User: The target is the DNA mismatch repair protein MutT from Stappiaceae, and the binder is a 72-residue minibinder.

Target sequence: MAFSYSGPDYRPSLLQSVLAMFRRPARLQIAALCHRMREGKVEVLLVTSKSTRRWILPKGWPILSRRAHRTAAIEAFEEAGVTGRVHKNPFASFSSYKGGEAGLKLRTEILVFLVDVESEAEEFPDSAERDVRWVSIKDAVRMTNEPGLIDVFRKLNHLYG

Starting binder: NSDVSLDDFIDELKKALAKNPEAQAFHESQENPQESELVLYILFAKNPGVSLKDFLDLVIEQLAIAKRDADQ

Co-folded model of the target and the binder:
């Protein structure tokens, strides 16, 4: 079903979005979309979150002294033990809404950087606390319940399909 | 999907901030200016019908207003 708008053309939503950033700034996290080719198929790396044990991308808060893609590299190693080439330009972004107090959901923007994985370590900072799994894109879509993350996986799939 | 890279966006934002001391002062007073720059990039990327110049003019104007409001 296509959405249509029958009123006058104007862009109050952009002004309101900019104002909203200064009134209630969104929290931002940096994520690493780690991928590899295995037997002719693209695989992506998922890790379990520490508290809810959901399958997510390696991610964390921005590091003040570092560029965003460097944060993605750091999180990929600390949470999943992988190292590789991190693309400087973001691949995608999505909004994540997690439970807050009194039923309020907290909005976090997730900025995603591609990582071409070159090596993996068996021991890494979070290795005792997180499960790590390489999965096909199809399985990754099934394993996540984040709509925005599903779109990220579909974007990657189109690049390889 | 933007033609403007993150690096180019940040460079142009910083140039625009340098031309408006009130906007720059408010931006630098924020707890995490780097995070704010990334969130602004995401918002710009979500609005592909808006030129970089028009987007930055809007942002600079709102930062300057916020500075004047904070100074009251």
């Amino acid at each position: 079903m296509a959405f249509s708008y029958s009123g006058p053309d104007y862009r109050p939503s952009l002004l309101q979005s900019v104002l909203a950033m200064f009134r209630r700034p969104a929290r931002l996290q940096i994520a690493a979309l780690c991928h590899r080719m295995r037997e002719g198929k693209v695989e992506v790396l998922l890790v379990t979150s520490k508290s809810t044990r959901r399958w997510i991308l390696p991610k964390g808060w921005p590091i003040l002294s570092r560029r965003a893609h460097r944060t993605a590299a750091i999180e990929a190693f600390e949470e999943a033990g992988v190292t590789g080439r991190v693309h400087k330009n973001p691949f995608a972004s999505f909004s994540s809404y997690k439970g807050g107090e009194a039923g309020l959901k907290l909005r976090t923007e997730i900025l995603v950087f591609l990582v071409d994985v070159e090596s993996e370590a068996e021991e890494f900072p979070d290795s005792a606390e997180r499960d790590v799994r390489w999965v096909s894109i199809k399985d990754a879509v099934r394993m996540t319940n984040e709509p925005g993350l599903i779109d990220v996986f579909r974007k990657l799939n189109h690049l390889y399909g | 999907n933007s033609d403007v890279s993150l690096d180019d966006f940040i460079d142009e934002l910083k140039k625009a901030l340098a031309k408006n001391p009130e906007a720059q002062a408010f931006h630098e007073s924020q707890e995490n200016p780097q995070e704010s720059e990334l969130v602004l990039y995401i918002l710009f990327a979500k609005n592909p019908g808006v030129s970089l110049k028009d987007f930055l003019d809007l942002v600079i104007e709102q930062l300057a207003i916020a500075k004047r409001d904070a100074d009251q």

What is the site like?

Expert: It combines a largely hydrophobic helix (target L14 to F22), strands carrying L28, E109 and L111, and loops around S65 and P90. All structures and outcomes here are computed predictions, not measurements. Mutations are in the binder, and each variant is compared with the working design, the best so far.

User: Q62, in binder helix 4, lies against target L15, V18, L19 and F22. Does Q62A compromise recognition?

Expert: No, predicted recognition improves greatly, and Q62A enters the working design. Alanine keeps all but L15. This hydrophobic patch probably suits a methyl group better than a long polar side chain.

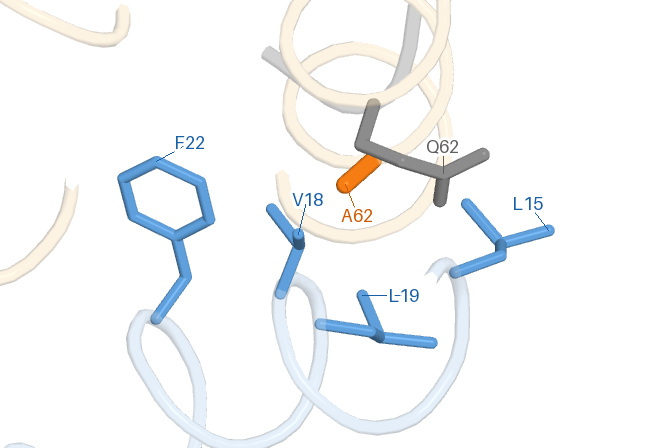
Q62A beside target L15, V18, L19 and F22, with the old side chain gray, the new orange and target residues blue. Each close-up shows one of several predicted models, with close polar atoms joined by dashes; the discussion ignores those that don't recur across predictions.

User: L6, in helix 1, touches target P90 and makes a backbone hydrogen bond to N89. Does L6F weaken or strengthen binding?

Expert: It sharply weakens predicted binding. Phenylalanine keeps the hydrogen bond but trades P90 for target S65, perhaps because the ring cannot fit where leucine sits.

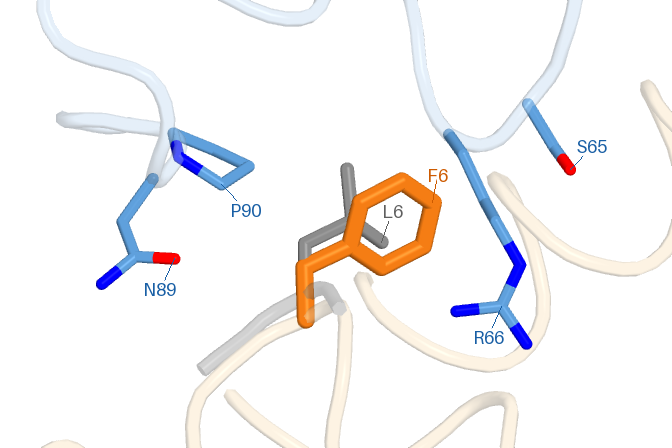
L6F near target S65, R66, N89 and P90.

User: Binder D11 pairs with target R66, while Q30 and Y41 touch target F22 and P90. Is binding worse or better with D11T+Q30S+Y41H?

Expert: Much worse, the prediction says. Histidine still meets P90, but the other two positions lose steady contact. Those losses may contribute, though no mutation is isolated.

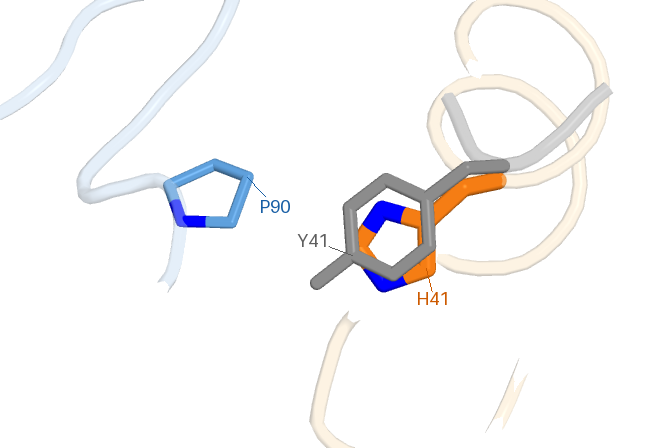
Y41H beside target P90.

User: Binder S5 grazes target N89, next to L6 on that same loop, and D11 pairs with target R66. Does S5A+L6S+D11Q compromise recognition?

Expert: Yes, predicted recognition suffers badly, and no reliable bound arrangement emerges. Removing hydrophobic packing and a salt bridge together may unseat helix 1.

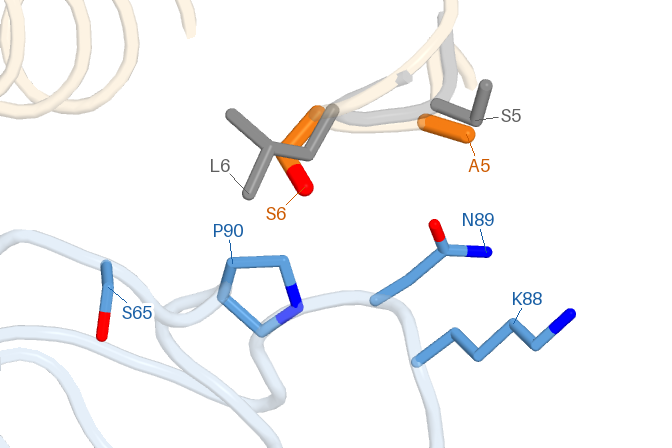
S5A+L6S near target S65, K88, N89 and P90.

User: Q34, in helix 3, hydrogen-bonds to target S65's backbone. Does Q34W weaken or strengthen binding?

Expert: Neither; modelled binding is steady. Tryptophan lies along target P62 to S65, and that packing may offset the lost bond. The working design keeps glutamine.

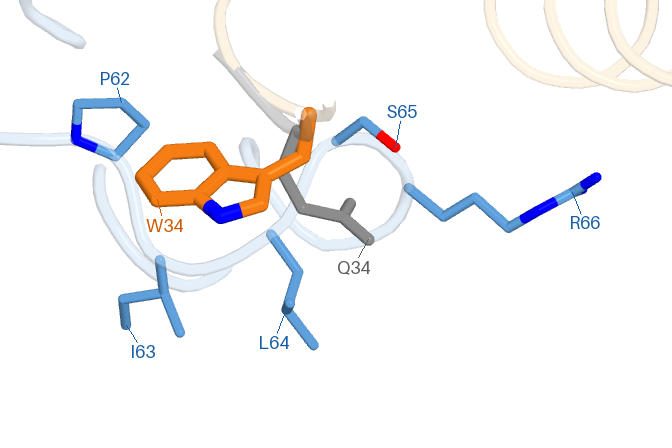
Q34W beside the target loop from P62 to R66.

User: Binder D11 and K46 pair with target R66 and E109, though K46 also nears target R107. Binder L63 touches target F22. Is binding worse or better with D11A+K46I+L63R?

Expert: It is predicted to be far worse, with no dependable placement of the binder. Losing salt bridges and putting a charge beside F22 probably outweigh any relief from R107's repulsion.

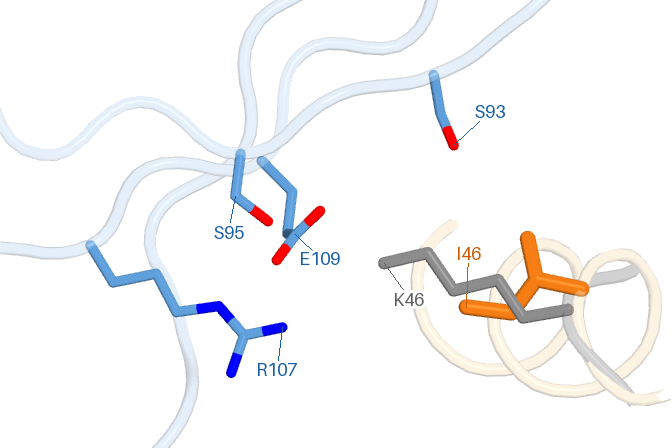
K46I, laid onto the earlier design's pose, near target S93, S95, R107 and E109.

User: Binder V39 touches target M21 and L28, L40 touches target M21 and F22, and E61 touches target L15. Does V39A+L40Y+E61A compromise recognition?

Expert: Yes, severely in the prediction. A39 loses L28 and A61 loses L15, while Y40 keeps both partners. Thinner packing is a plausible cause, but tyrosine's bulk could also matter.

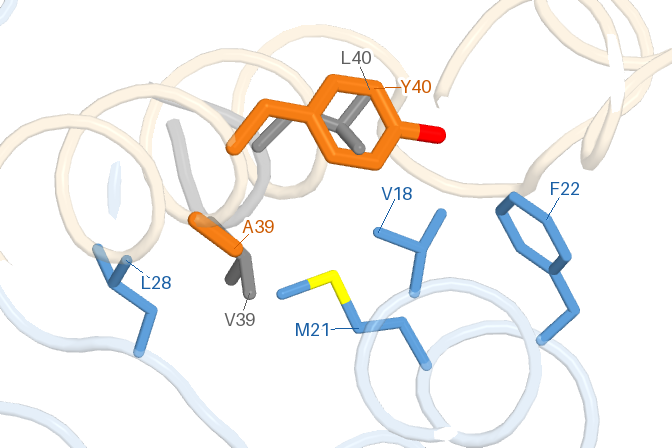
V39A+L40Y near target V18, M21, F22 and L28.

User: Binder E37 hydrogen-bonds to target S65, while Y41 and E61 rest on target P90 and L15. Does E37R+Y41F+E61V weaken or strengthen binding?

Expert: Neither; predicted binding holds, and the variant is not kept. R37 loses contact, V61 only brushes L15, and F41 retains P90, suggesting that tyrosine's hydroxyl is dispensable.

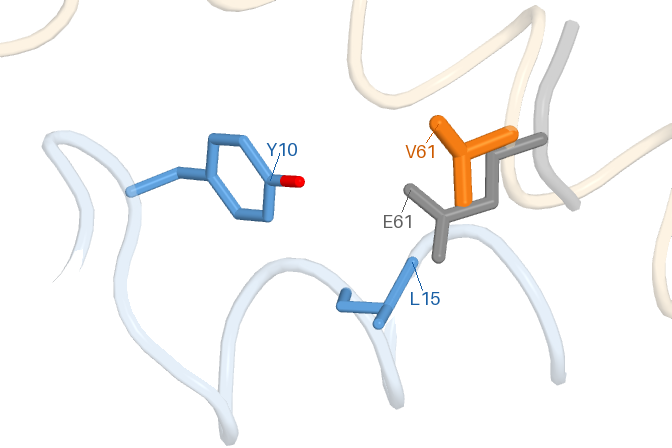
E61V near target Y10 and L15.

User: Binder L40 spans target M21 and F22. Is binding worse or better with L40A alone?

Expert: Worse, by prediction. Alanine reaches only M21, so leucine's length probably matters for covering F22.

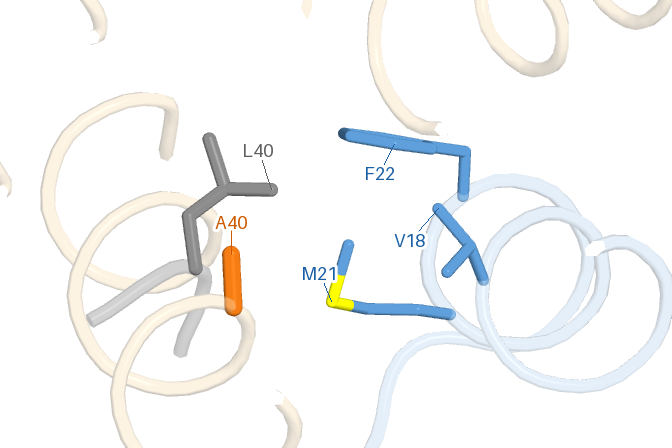
L40A beside target V18, M21 and F22.

User: A66, in helix 4, lightly brushes target L19 and F22. Does A66R compromise recognition?

Expert: Yes, computed recognition falls steeply. Arginine packs against both but approaches target R23, which loses its salt bridge with binder D69. Charge repulsion likely outweighs the added packing.

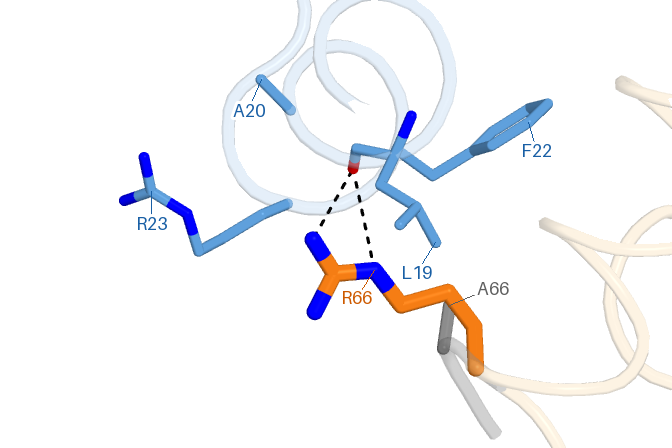
A66R near target L19, A20, F22 and R23.

User: In helix 3, Q34 bonds to target S65, L38 touches target L28, S65 and A68, and I42 touches target S93 and L111. Is binding worse or better with Q34E+L38R+I42A?

Expert: Far worse is the expectation, and no convincing complex emerges. Burying a charge at 38 while shrinking 42 may disrupt the central hydrophobic contact.

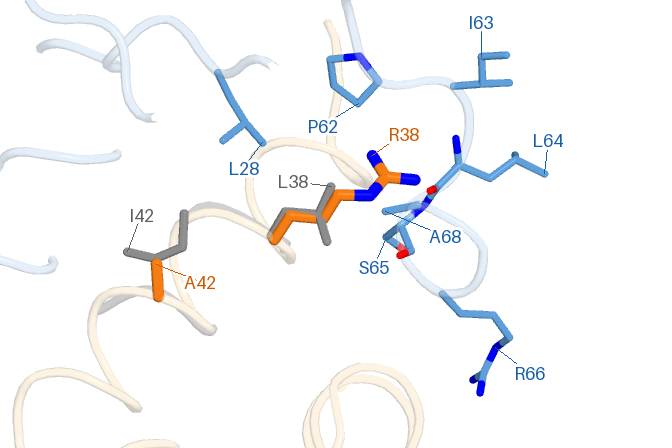
L38R+I42A, laid onto the earlier design's pose, with target L28, P62 to R66, and A68.

User: Binder E35 touches target L28 and hydrogen-bonds to its backbone. Does E35V compromise recognition?

Expert: No, predicted recognition is about the same. Valine meets target L28 and P62, perhaps replacing the bond with nonpolar contact. Glutamate stays in the working design.

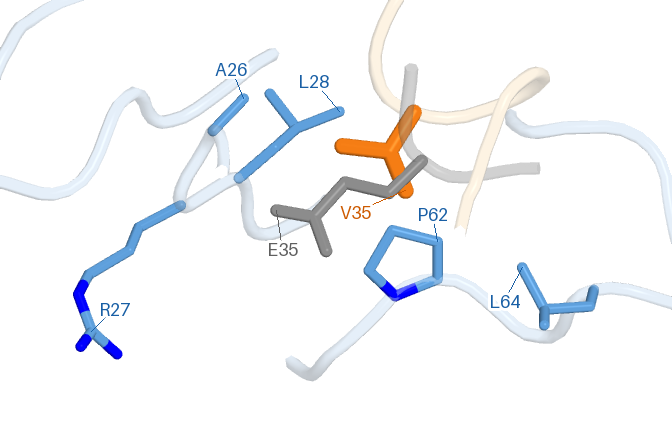
E35V near target A26, R27, L28, P62 and L64.

User: Q30, in a binder loop, leans on target F22. Does Q30L weaken or strengthen binding?

Expert: Neither, as modelled, so glutamine stays. Leucine also touches F22, apparently with little to gain from being more hydrophobic.

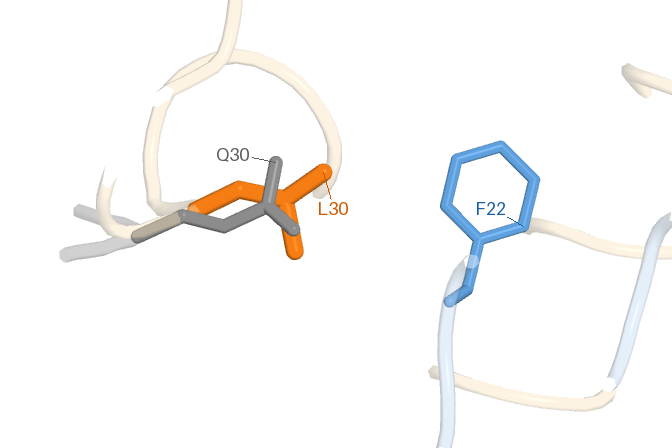
Q30L beside target F22.

User: Binder V39 contacts target M21 and L28, L43 contacts target L14, S17 and V18, and L63 contacts target F22. Is binding worse or better with V39R+L43Y+L63G?

Expert: Much worse in the prediction, which cannot place the binder reliably. Added charge, extra bulk and a helix-loosening glycine could each disturb this nonpolar surface.

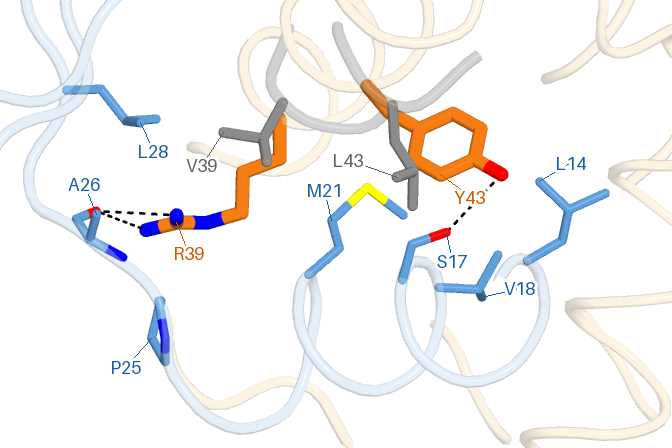
V39R+L43Y with target L14, S17, V18, M21 and L28.

User: L58, in helix 4, sits against target L14 and L15. Does L58I compromise recognition?

Expert: No, predicted recognition improves, and L58I joins Q62A in the working design. Isoleucine additionally reaches target Y10 and R11, and binder V50 also gains Y10. Its branching probably fits this end of the target helix better.

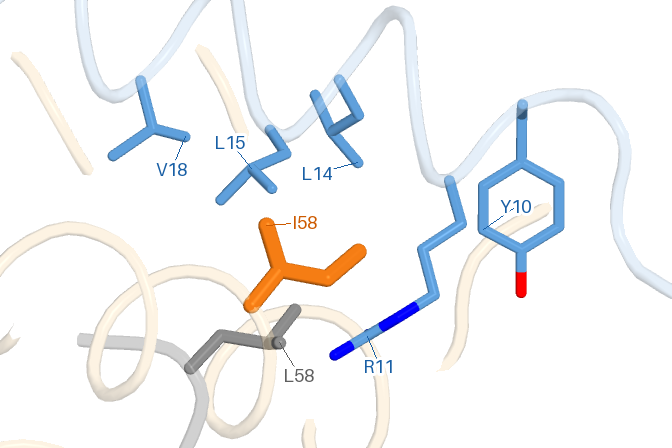
L58I near target Y10, R11, L14, L15 and V18.

User: H27, in helix 2, has no steady target contact. Binder L38 touches target L28, S65 and A68, and V39 touches target M21 and L28. Does H27F+L38V+V39L weaken or strengthen binding?

Expert: It strengthens predicted binding, and all three are carried forward. F27 reaches target F22, V38 gives up A68, and L39 adds target E109. Better-distributed packing may explain the gain, but no single mutation can take the credit.

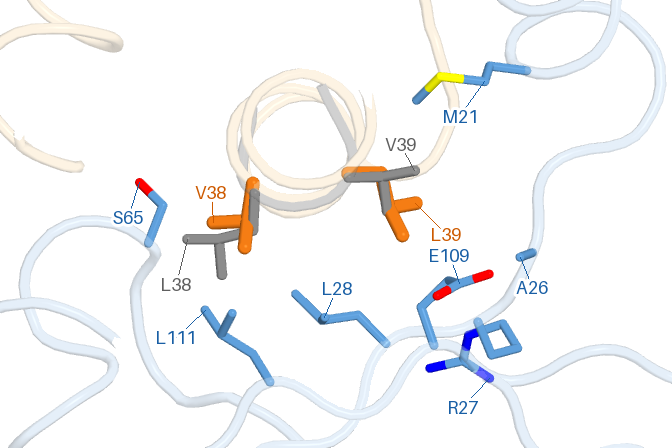
L38V+V39L near target M21, L28, S65, E109 and L111.

User: Binder K14 sits near the like-charged target R66, E35 now touches target L28 and P62, and Y41 meets target P90. Is binding worse or better with K14E+E35L+Y41E?

Expert: Far worse, as computed. E14 finds no steady partner, L35 keeps only L28, and E41 hardly reaches P90. Binder L6 and D7 also lose target P90 and K88, suggesting a loosened hold on that loop.

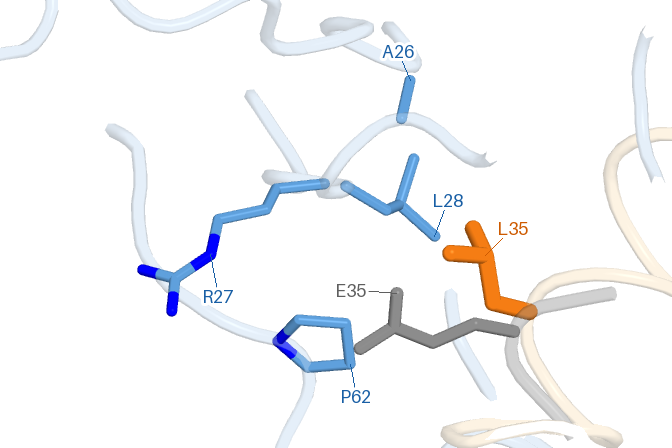
E35L near target A26, R27, L28 and P62.

User: Binder D7 pairs with target K88, F27 touches target F22, and L40 spans target M21 and F22. Does D7T+F27Y+L40F compromise recognition?

Expert: Yes, predicted recognition declines. T7 merely grazes target R66 and Y27 loses steady contact, while F40 keeps both partners. The lost salt bridge and ring contact may outweigh packing gained elsewhere.

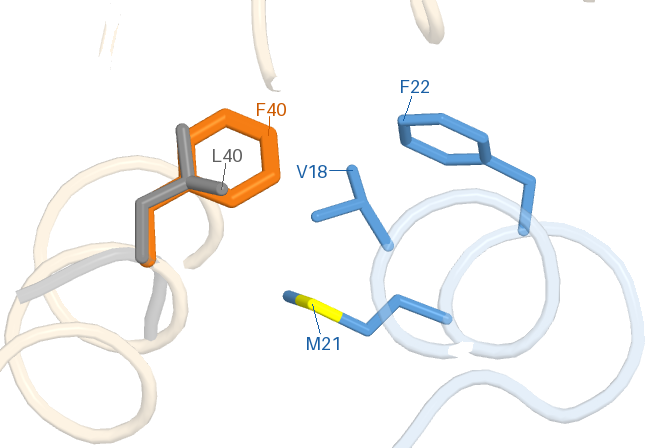
L40F beside target V18, M21 and F22.

User: Binder Y41 rests on target P90. Does Y41V alone weaken or strengthen binding?

Expert: It weakens modelled binding. Valine makes no steady contact, and binder L6 also leaves P90. Aromatic rings stack well on proline, and valine is probably too short to substitute.

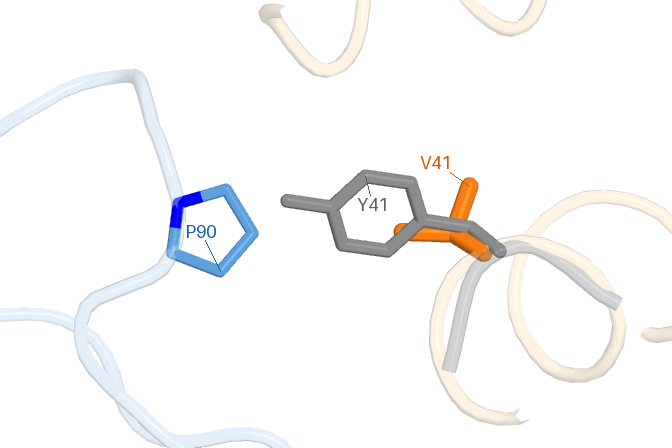
Y41V beside target P90.

User: Which design comes out best overall?

Expert: The one carrying H27F+L38V+V39L+L58I+Q62A. It is predicted to bind far better than the start, with a confidently modelled interface.

Final sequence: NSDVSLDDFIDELKKALAKNPEAQAFFESQENPQESEVLLYILFAKNPGVSLKDFLDIVIEALAIAKRDADQ

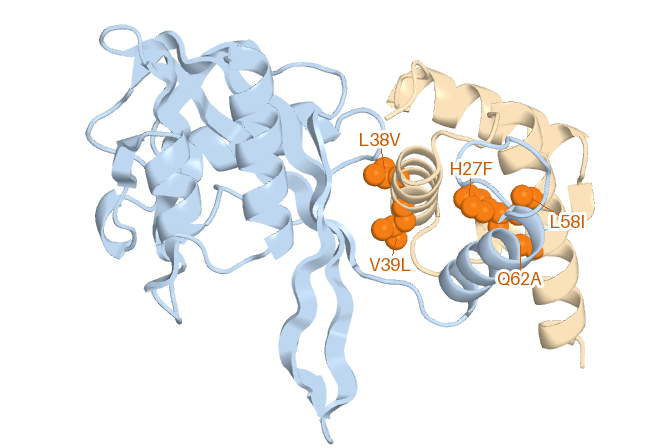
The final complex, with the target pale blue, the binder pale orange and side chains that differ from the start as orange spheres.

User: What does this target want from a binder?

Expert: The predictions favor closely fitted hydrophobic side chains. Against the target helix, that means a small alanine at binder 62, isoleucine at 58 and leucine at 40, alongside L43 and L63. Binder F27, V38 and L39 are favored as a set, covering target M21, F22 and L28, while binder I42 meets the strands. Target P90 appears to prefer leucine at binder 6 and tyrosine or phenylalanine at 41.

Around this core, binder D7, D11, K46 and D69 complement target K88, R66, E109 and R23, respectively, though the helix 1 pairings shift even when predicted binding holds. Binder positions 30, 34 and 35 tolerate hydrophobic replacements without clear gain.

The predictions argue against extra bulk at 6, shortening 40 or 41, and positive charge beside target R23. Less directly, the combined variants warn against charged residues at binder 38, 39, 41 and 63.